Substitutions in a nanobody against a bacterial GIY-YIG nuclease

The target is a bacterial GIY-YIG nuclease family protein, possibly a single domain of it: MNIIFDEHEFSLPTRIAEWEPPKKPGLYVILKADLSSSPIPLKPIYFGQTRNFAERGFLKSHENYKYWVKEAGSEDSIFIAIYIMLGSIEEERKTMEDDLIAKYRPVCN

The starting nanobody, numbered sequentially along its chain: QVQLVESGGGLVQAGGSLRLSCAASGSPRKSISQGWYRQAPGKQRELVAAIFRGGLIGYADSVKGRFTLSRDNAKNTVYLQMNSLKPEDTAVYYCNVLGLVVYWGQGTQVTVSS

Computed backbone of the complex, before any changes:
């Protein structure tokens, strides 16, 4: 089941520890397990963008990784969903990222 | 790949009981939670009851004291015993597993007539 943010269809949320990054640009959302969330039991805690999801230092080396773990309670409770933006430029991705952050006010941004 | 099969839904009069079952097949590794959500027409899907890794069970306020969640680990099955049913419990009930990804069953209709 894909997840929708601001009318954009993100990928099926996958546990971050078992997620395989594609060599593609786009947006990502970090989510925590939250049974009170509707319509799915996941709550967004961080939005970001990248020119390549597979670049070194992206996930577990990310400067905010420790804050994501603290908010979710464990590494096993962190999920990622992505929105691939083939042919995008950085300004385009940052504009969407800023809009999502403003709309959803995630706790780790 | 995990498949969830719900059973036990149906039509029941107010005050009656139903027992829902959700059998998980495949190899669900390291699930975080397993339980039930429901969705009435025109409403968002909402939590009914879930059991977390470690055995903690949570219930929606609207069902506490009336519904009981249990799990048979040998059969990879969770059960929802629904007692003292009310017309407002009418919904499609979905089994949910929070595992590698979010898994959902196909849903089973529960209809409570007054």
């Amino acid at each position: 089941m894909n997840i929708i943010f601001d009318e954009h269809e993100f990928s099926l949320p996958t546990r971050i520890a078992e997620w395989e990054p594609p060599k593609k640009p786009g947006l990502y959302v970090i989510l925590k397990a939250d049974l009170s969330s509707s319509p799915i039991p996941l709550k967004p805690i961080y939005f970001g963008q990248t020119r390549n999801f597979a670049e070194r230092g992206f996930l577990k080396s990310h400067e905010n990784y420790k804050y994501w773990v603290k908010e979710a309670g464990s590494e096993d409770s962190i999920f990622i969903a992505i929105y691939i933006m083939l042919g995008s430029i950085e300004e385009e991705r940052k504009t969407m990222e800023d809009d999502l952050i403003a709309k959803y006010r995630p706790v780790c941004n | 790949q995990v498949q969830l099969v719900e059973s036990g839904g149906g039509l029941v009069q107010a005050g009656g009981s139903l027992r829902l079952s959700c059998a998980a097949s495949g190899s669900p590794r390291k699930s975080i939670s397993q339980g039930w959500y429901r969705q009435a027409p025109g409403k968002q899907r909402e939590l009914v009851a879930a059991i977390f890794r470690g055995g903690l069970i949570g219930y929606a306020d609207s069902v506490k004291g009336r519904f009981t969640l249990s799990r048979d680990n040998a059969k990879n099955t969770v059960y929802l015993q629904m007692n003292s049913l009310k017309p407002e419990d009418t919904a499609v009930y979905y089994c949910n597993v929070l595992g590698l990804v979010v898994y959902w069953g196909q849903g089973t209709q529960v209809t409570v007539s007054s």

All structures and changes in binding described here are computed predictions, not measurements.

The S31K, L98W, G99L variant's predicted affinity for the target decreases. In the starting binder, Ser31 only grazes the target's Arg15, Leu98 rests against its Ala33, Leu42 and Phe79, and Gly99 makes a backbone hydrogen bond to Arg15. The variant cannot be placed reliably on the target, so its new contacts are unknown, but the added bulk may crowd CDR3.

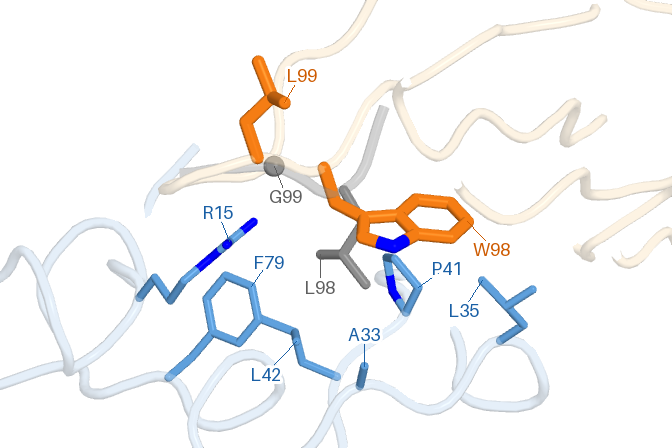
L98W and G99L overlaid on the earlier pose near target Arg15, Leu42 and Phe79, with old side chains gray, new ones orange and target residues blue. Only one of the repeated predictions is pictured each time, with dashes for its possible hydrogen bonds; the text goes by what most predictions agree on, which may be fewer bonds.

L98D with G99R is predicted to impair binding. Again no dependable complex emerges. Aspartate would bring a charge into the hydrophobic patch that the binder's Leu98 covers, and arginine would put a positive charge near the target's Arg15. Either could be costly.

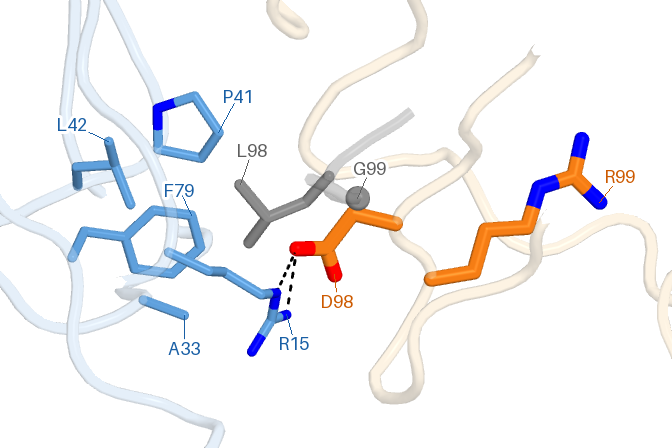
L98D and G99R with target Arg15, Ala33, Leu42 and Phe79.

If the binder undergoes G99D and V101M, its complex is expected to form less readily. The binder's Val101 normally lies against the target's Leu12 and Thr14, and methionine's fit there is unresolved. Aspartate might seem a good partner for target Arg15, but Gly99 binds through its backbone, and position 99 may have little room for any side chain.

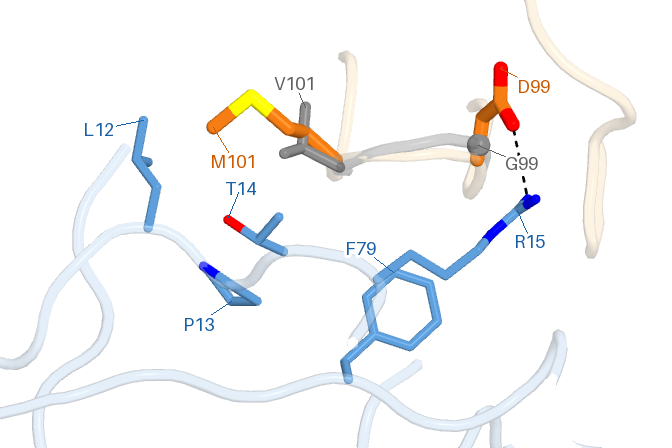
V101M and G99D with target Leu12, Thr14 and Arg15.

The S33L, L100Y variant's computed affinity decreases. The binder's Ser33 only brushes target Leu35, while its Leu100 touches target Glu18 and pairs backbone to backbone with Arg15. Both replacements are larger, but with the variant's position uncertain, the contacts do not explain the loss.

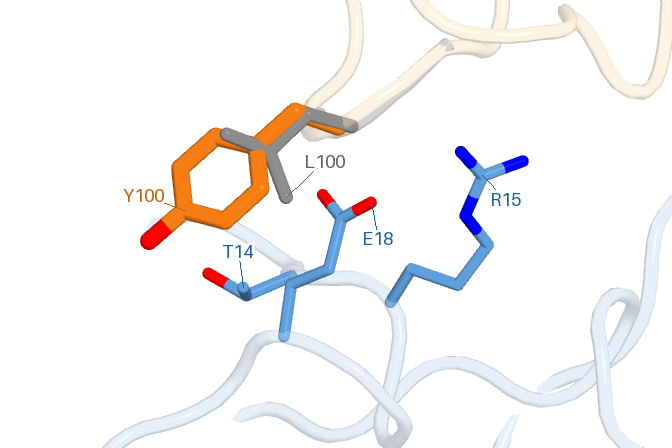
L100Y with target Thr14, Arg15 and Glu18.

Together, I32L, R53T and G99K are predicted to weaken binding. The binder's Ile32 sits against the target's Arg15, Ser77 and Phe79, and its Arg53 lies close to the like charge of Arg15. Threonine should relieve that repulsion, but lysine at 99 could introduce another, and leucine changes the shape at 32. No reliable arrangement is found to separate these effects.

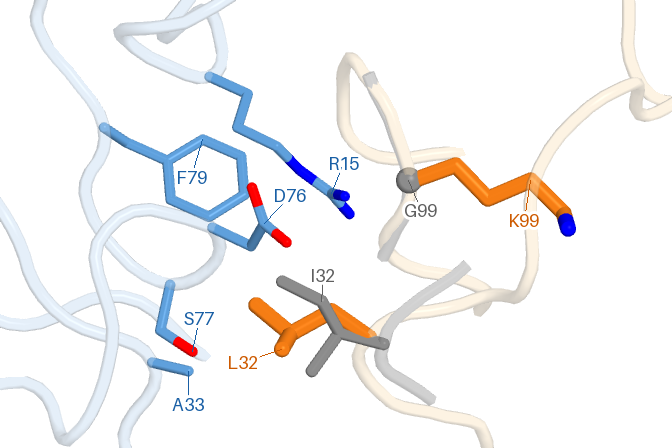
I32L and G99K with target Arg15, Ser77 and Phe79.

With I32Q and F52L, the complex is expected to form less readily. Glutamine puts a polar amide where the binder's Ile32 meets target Phe79, and leucine replaces the ring that Phe52 lays on target Leu35. Poorer nonpolar packing is plausible, though the modelled complex is too uncertain to show it.

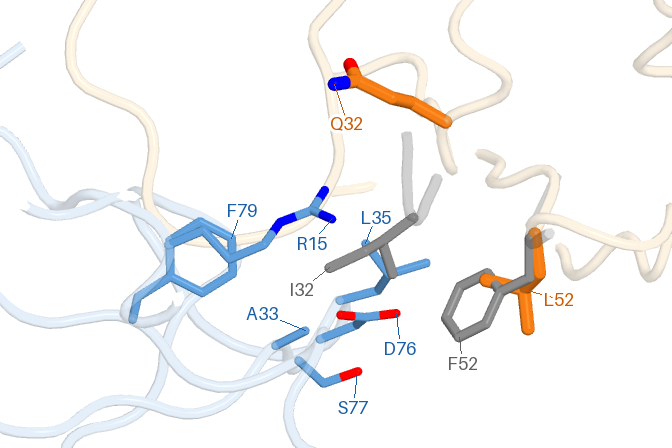
I32Q and F52L overlaid on the earlier pose, with target Arg15, Leu35 and Phe79.

The S31Y, R53I, V101Q variant's predicted affinity also falls, with no settled binding mode. Removing the binder's Arg53 from beside target Arg15 again fails to deliver a net gain. Tyrosine adds bulk at the marginal position 31, and glutamine may suit target Leu12 less well than the nonpolar Val101 does.

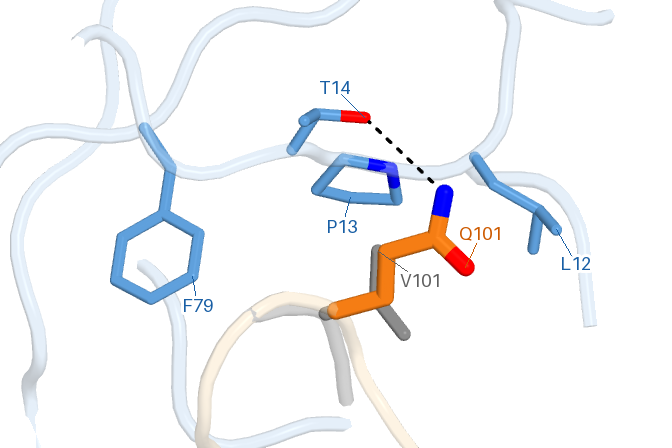
V101Q with target Leu12, Pro13, Thr14 and Phe79.

S33I, G58H and V102P are predicted to improve binding greatly. Where the binder's Ser33 hardly reached target Leu35, isoleucine packs against the target's Ala33, Asp34, Leu35 and Pro41. His58 adds contact with target Leu35 and Ser36 where glycine had nothing steady, and Pro102 meets target Pro13 where valine met Leu42.

The framework contacts shift too. The binder's Tyr37 moves its hydrogen bond from the backbone of target Leu35 to that of Ser37 and settles against Ser38 and Pro39. Binder Arg45 loses its backbone hydrogen bond to target Ser38, and binder Ile32 leaves target Ser77. Fuller coverage of the Leu35 loop is a likely source of the gain, though no substitution is isolated. All three are carried forward in the best design so far.

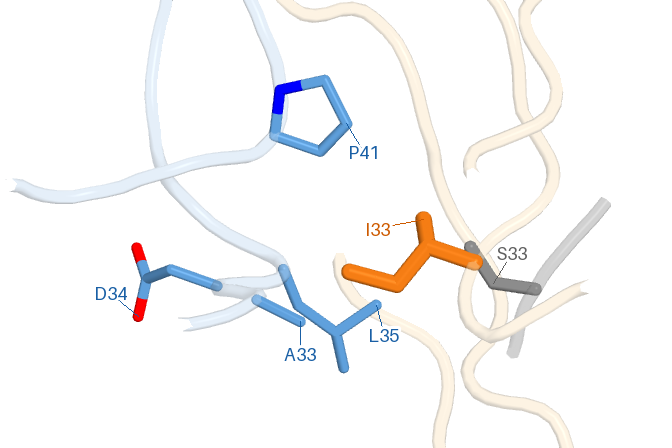
S33I with target Ala33, Asp34, Leu35 and Pro41.

If this binder undergoes H58R and P102F, its complex is expected to form much less readily. The variant finds no reliable placement. A long, charged arginine may not reproduce the fit of His58 on target Leu35 and Ser36, while phenylalanine replaces the compact proline by target Pro13 and removes its restraint on CDR3.

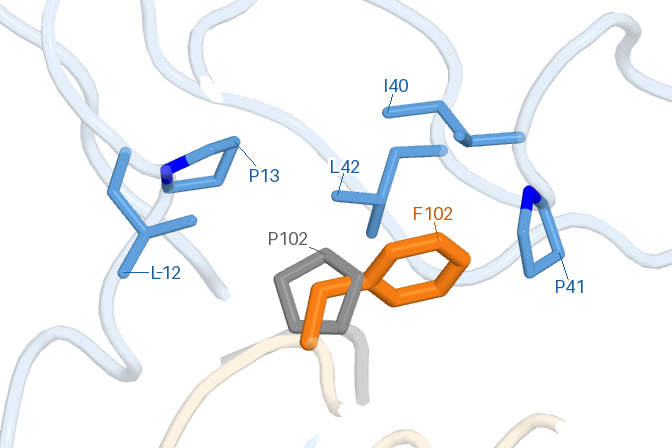
P102F with target Leu12, Pro13, Ile40 and Leu42.

The I32L, N96Y variant's predicted affinity drops sharply. In the best design so far, Ile32 touches the target's Arg15 and Phe79, and Asn96 touches its Pro41. The new contacts cannot be established. Leucine at 32 has now appeared in two losing variants, hinting that shape matters there as well as hydrophobicity.

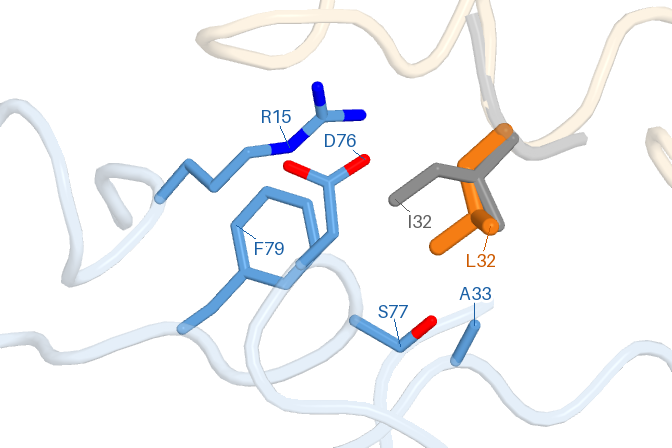
I32L with target Arg15, Asp76, Ser77 and Phe79.

A50Y with I51V is predicted to impair binding severely. Both original CDR2 residues make only glancing contact with target Leu35, and the variant has no trustworthy docked structure. Valine is a modest trim, so I would sooner suspect tyrosine, which may need more space than exists beside that loop.

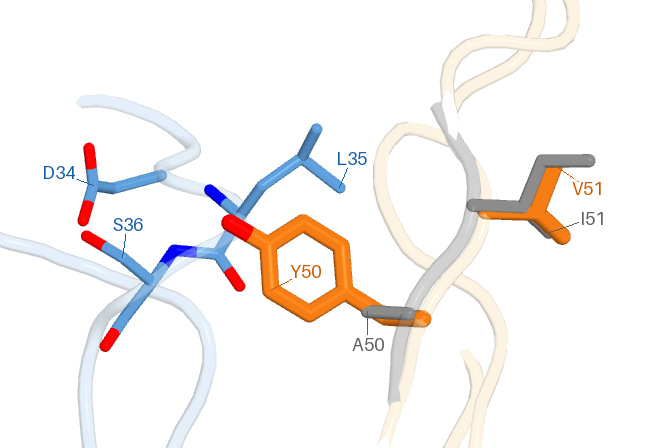
A50Y and I51V overlaid on the earlier pose, with target Asp34, Leu35 and Ser36.

Given L100G and P102F, the complex is expected to form far less readily. Glycine removes the side chain that the binder's Leu100 rests on target Thr14 and Glu18, and phenylalanine again replaces the proline beside target Pro13. The new geometry is undetermined, but P102F is now common to two large losses.

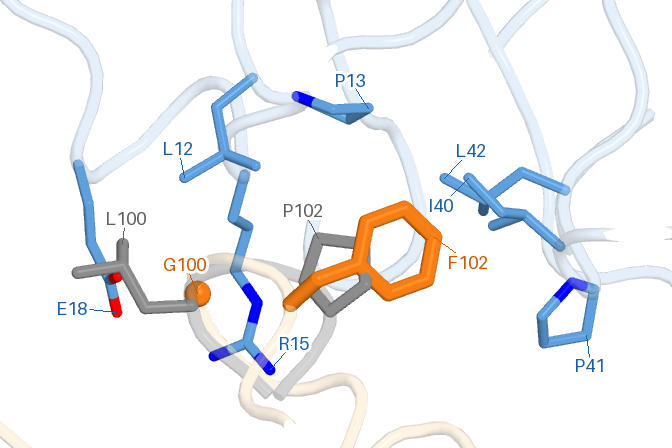
L100G and P102F with target Pro13, Arg15 and Glu18.

The I51T, F52L variant's computed affinity decreases markedly. Threonine adds polarity at a binder position that scarcely meets target Leu35, and leucine again replaces the Phe52 ring lying against it. Without a credible complex to inspect, the size of the loss goes unexplained.

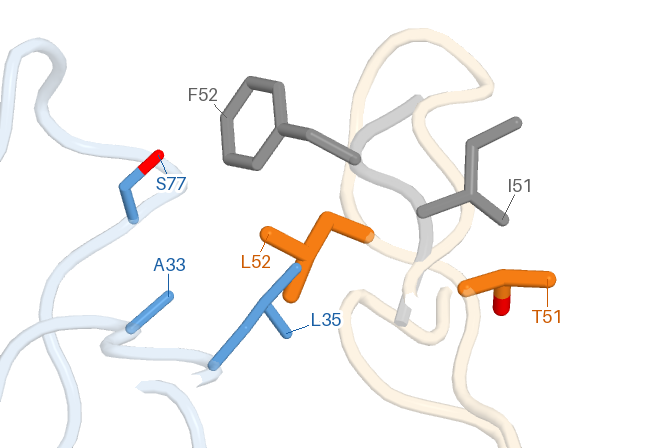
F52L and I51T with target Ala33, Leu35 and Ser77.

I32E plus L98A is predicted to weaken binding greatly. The binder's Ile32 and Leu98 both contact target Phe79, and Leu98 also covers target Ala33, Pro41 and Leu42. Glutamate could in principle pair with target Arg15, but no convincing complex appears. A charge and a truncation together probably leave this hydrophobic patch poorly covered.

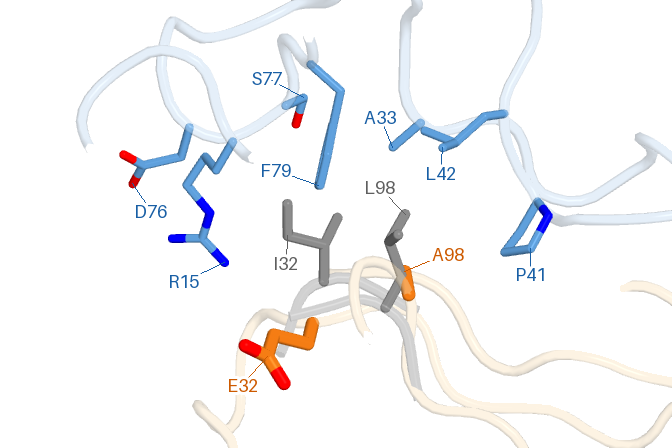
I32E and L98A overlaid on the earlier pose, with target Arg15, Leu42 and Phe79.

If the binder undergoes I32S and V101F, its complex is expected to form much less readily. Serine offers target Phe79 little nonpolar surface, and phenylalanine may be too large for the place Val101 occupies by target Leu12 and Thr14. Both explanations are tentative, since the variant's orientation is unresolved.

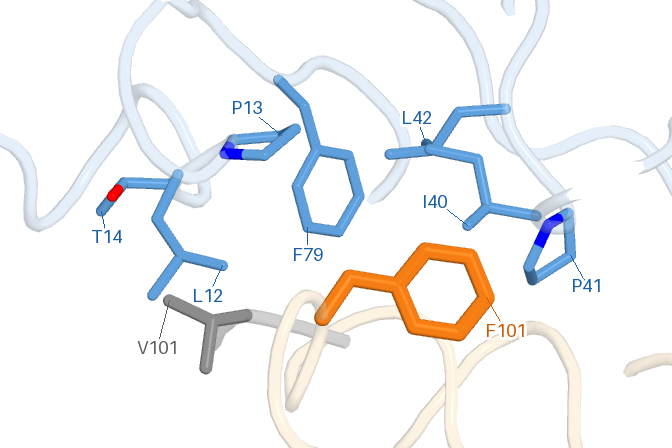
V101F overlaid on the earlier pose, with target Leu12, Pro13 and Thr14.

The I33L, L56K variant's predicted affinity falls steeply, leaving no well-defined interface. The binder's Ile33 and Leu56 both press on target Leu35. Lysine brings a charge to that nonpolar contact, and leucine, which branches farther from the backbone, may not match isoleucine's fit between target Ala33 and Pro41. The earlier variant with leucine at 33 also lost ground.

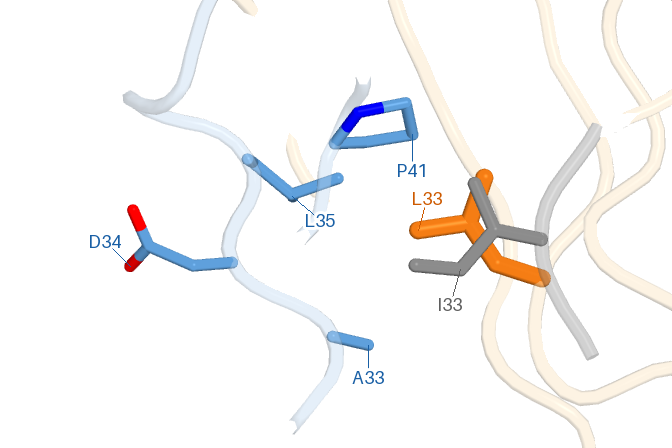
I33L with target Ala33, Asp34, Leu35 and Pro41.

I32V with L100G is predicted to improve binding. The binder's Val32 keeps the contact with target Phe79 and trades Arg15 for Asp76. Gly100 gives up packing on target Thr14 and Glu18 but retains the backbone pairing with Arg15. The binder's Arg53 also no longer sits near Arg15, which may relieve repulsion.

Unlike the other replacements at 32, valine is both nonpolar and beta-branched, as isoleucine is. Glycine is evidently tolerated at 100, which points further toward P102F as the problem in their earlier pairing. Both substitutions join the best design so far.

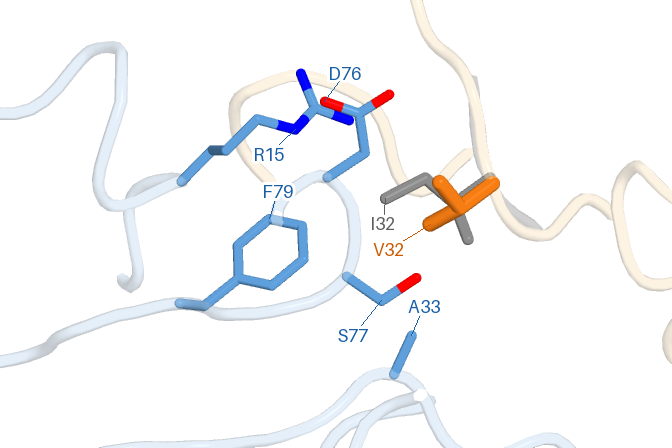
I32V with target Arg15, Asp76, Ser77 and Phe79.

With F52S and G100E, the complex is expected to form more readily. The binder's Ser52 still touches target Leu35, though it loses the contact phenylalanine had with target Ala33. Glu100 preserves the backbone pairing with target Arg15 and restores packing on Glu18, despite their like charges.

In CDR1, Arg29 gains a backbone hydrogen bond to target Arg15 and recovers a salt bridge with Glu18 that was present at the start, while Lys30 forms one with target Asp76. Binder Tyr37 loses contact with target Ser38. The new polar contacts may account for the gain, and the F52L losses cannot simply mean that an aromatic ring is required. Both substitutions are kept.

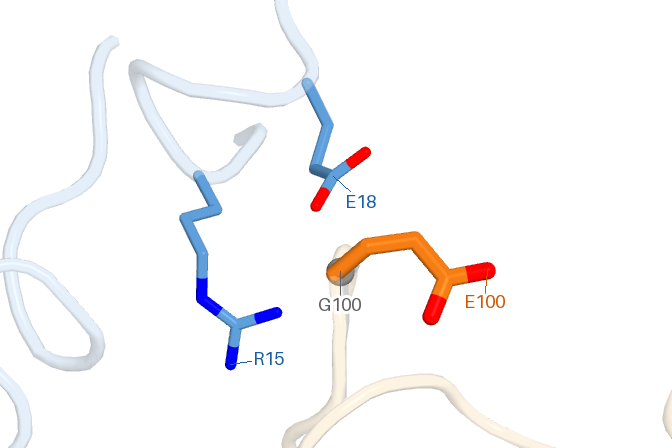
G100E with target Arg15 and Glu18.

The I51V, R53Q, N96Y variant's predicted affinity decreases. The binder's Val51 skims target Leu35 as isoleucine did, Tyr96 contacts target Pro41 as asparagine did, and Tyr37 regains target Ser38. The clearest loss is at 53, where arginine by now forms a salt bridge with target Asp76 and glutamine finds no steady partner. That probably contributes to the decline. Since I51V and N96Y permit a defined complex here, their earlier partners, A50Y and I32L, look more suspect.

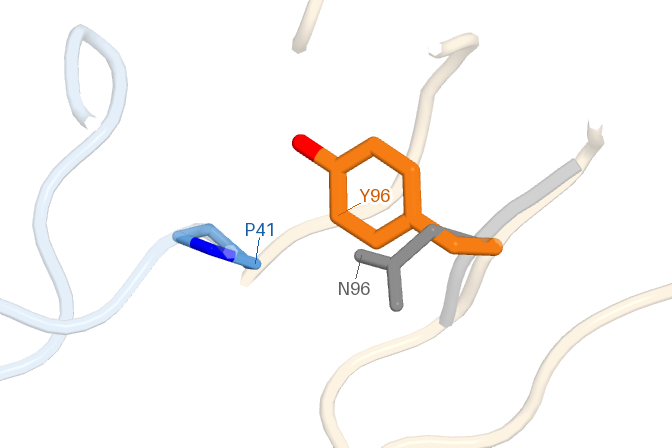
N96Y with target Pro41.

The best design overall carries I32V, S33I, F52S, G58H, L100E and V102P. It is predicted to bind far better than the starting nanobody, and its interface is modelled with confidence.

Its sequence is: QVQLVESGGGLVQAGGSLRLSCAASGSPRKSVIQGWYRQAPGKQRELVAAISRGGLIHYADSVKGRFTLSRDNAKNTVYLQMNSLKPEDTAVYYCNVLGEVPYWGQGTQVTVSS

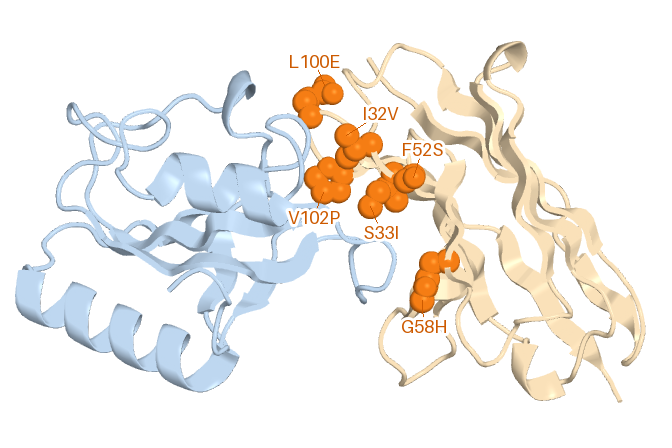
The final complex, with the target pale blue, the binder pale orange and side chains that differ from the start as orange spheres.

The predictions favor a binder that closely covers the target's loop from Ala33 to Leu42, especially Leu35. Binder Ile33, Leu56 and His58 surround that leucine, a small serine suffices at 52, and framework Tyr37, Leu47 and Trp104 hold the stretch from target Ser36 to Pro41. Around target Phe79, they favor leucine at binder position 98 and a nonpolar, beta-branched residue at 32. Compact Val101 suits target Leu12 and Thr14, with Pro102 finishing against target Ile40.

Target Arg15 is held by backbone hydrogen bonds from binder positions 29, 30, 99 and 100. Glycine is favored at 99, whereas 100 accepts leucine, glycine or glutamate. Positive side chains are favored facing the target's acids, with binder Arg29 at Glu18 and Lys30 and Arg53 at Asp76.

Because substitutions always came in groups, the cautions are inferences. The predictions argue against any of the tested side chains at binder position 99, polar residues at 32, replacing Leu98, leucine at 32, 33 or 52, charge at 56 or 58, and added bulk at 50, 101 or 102.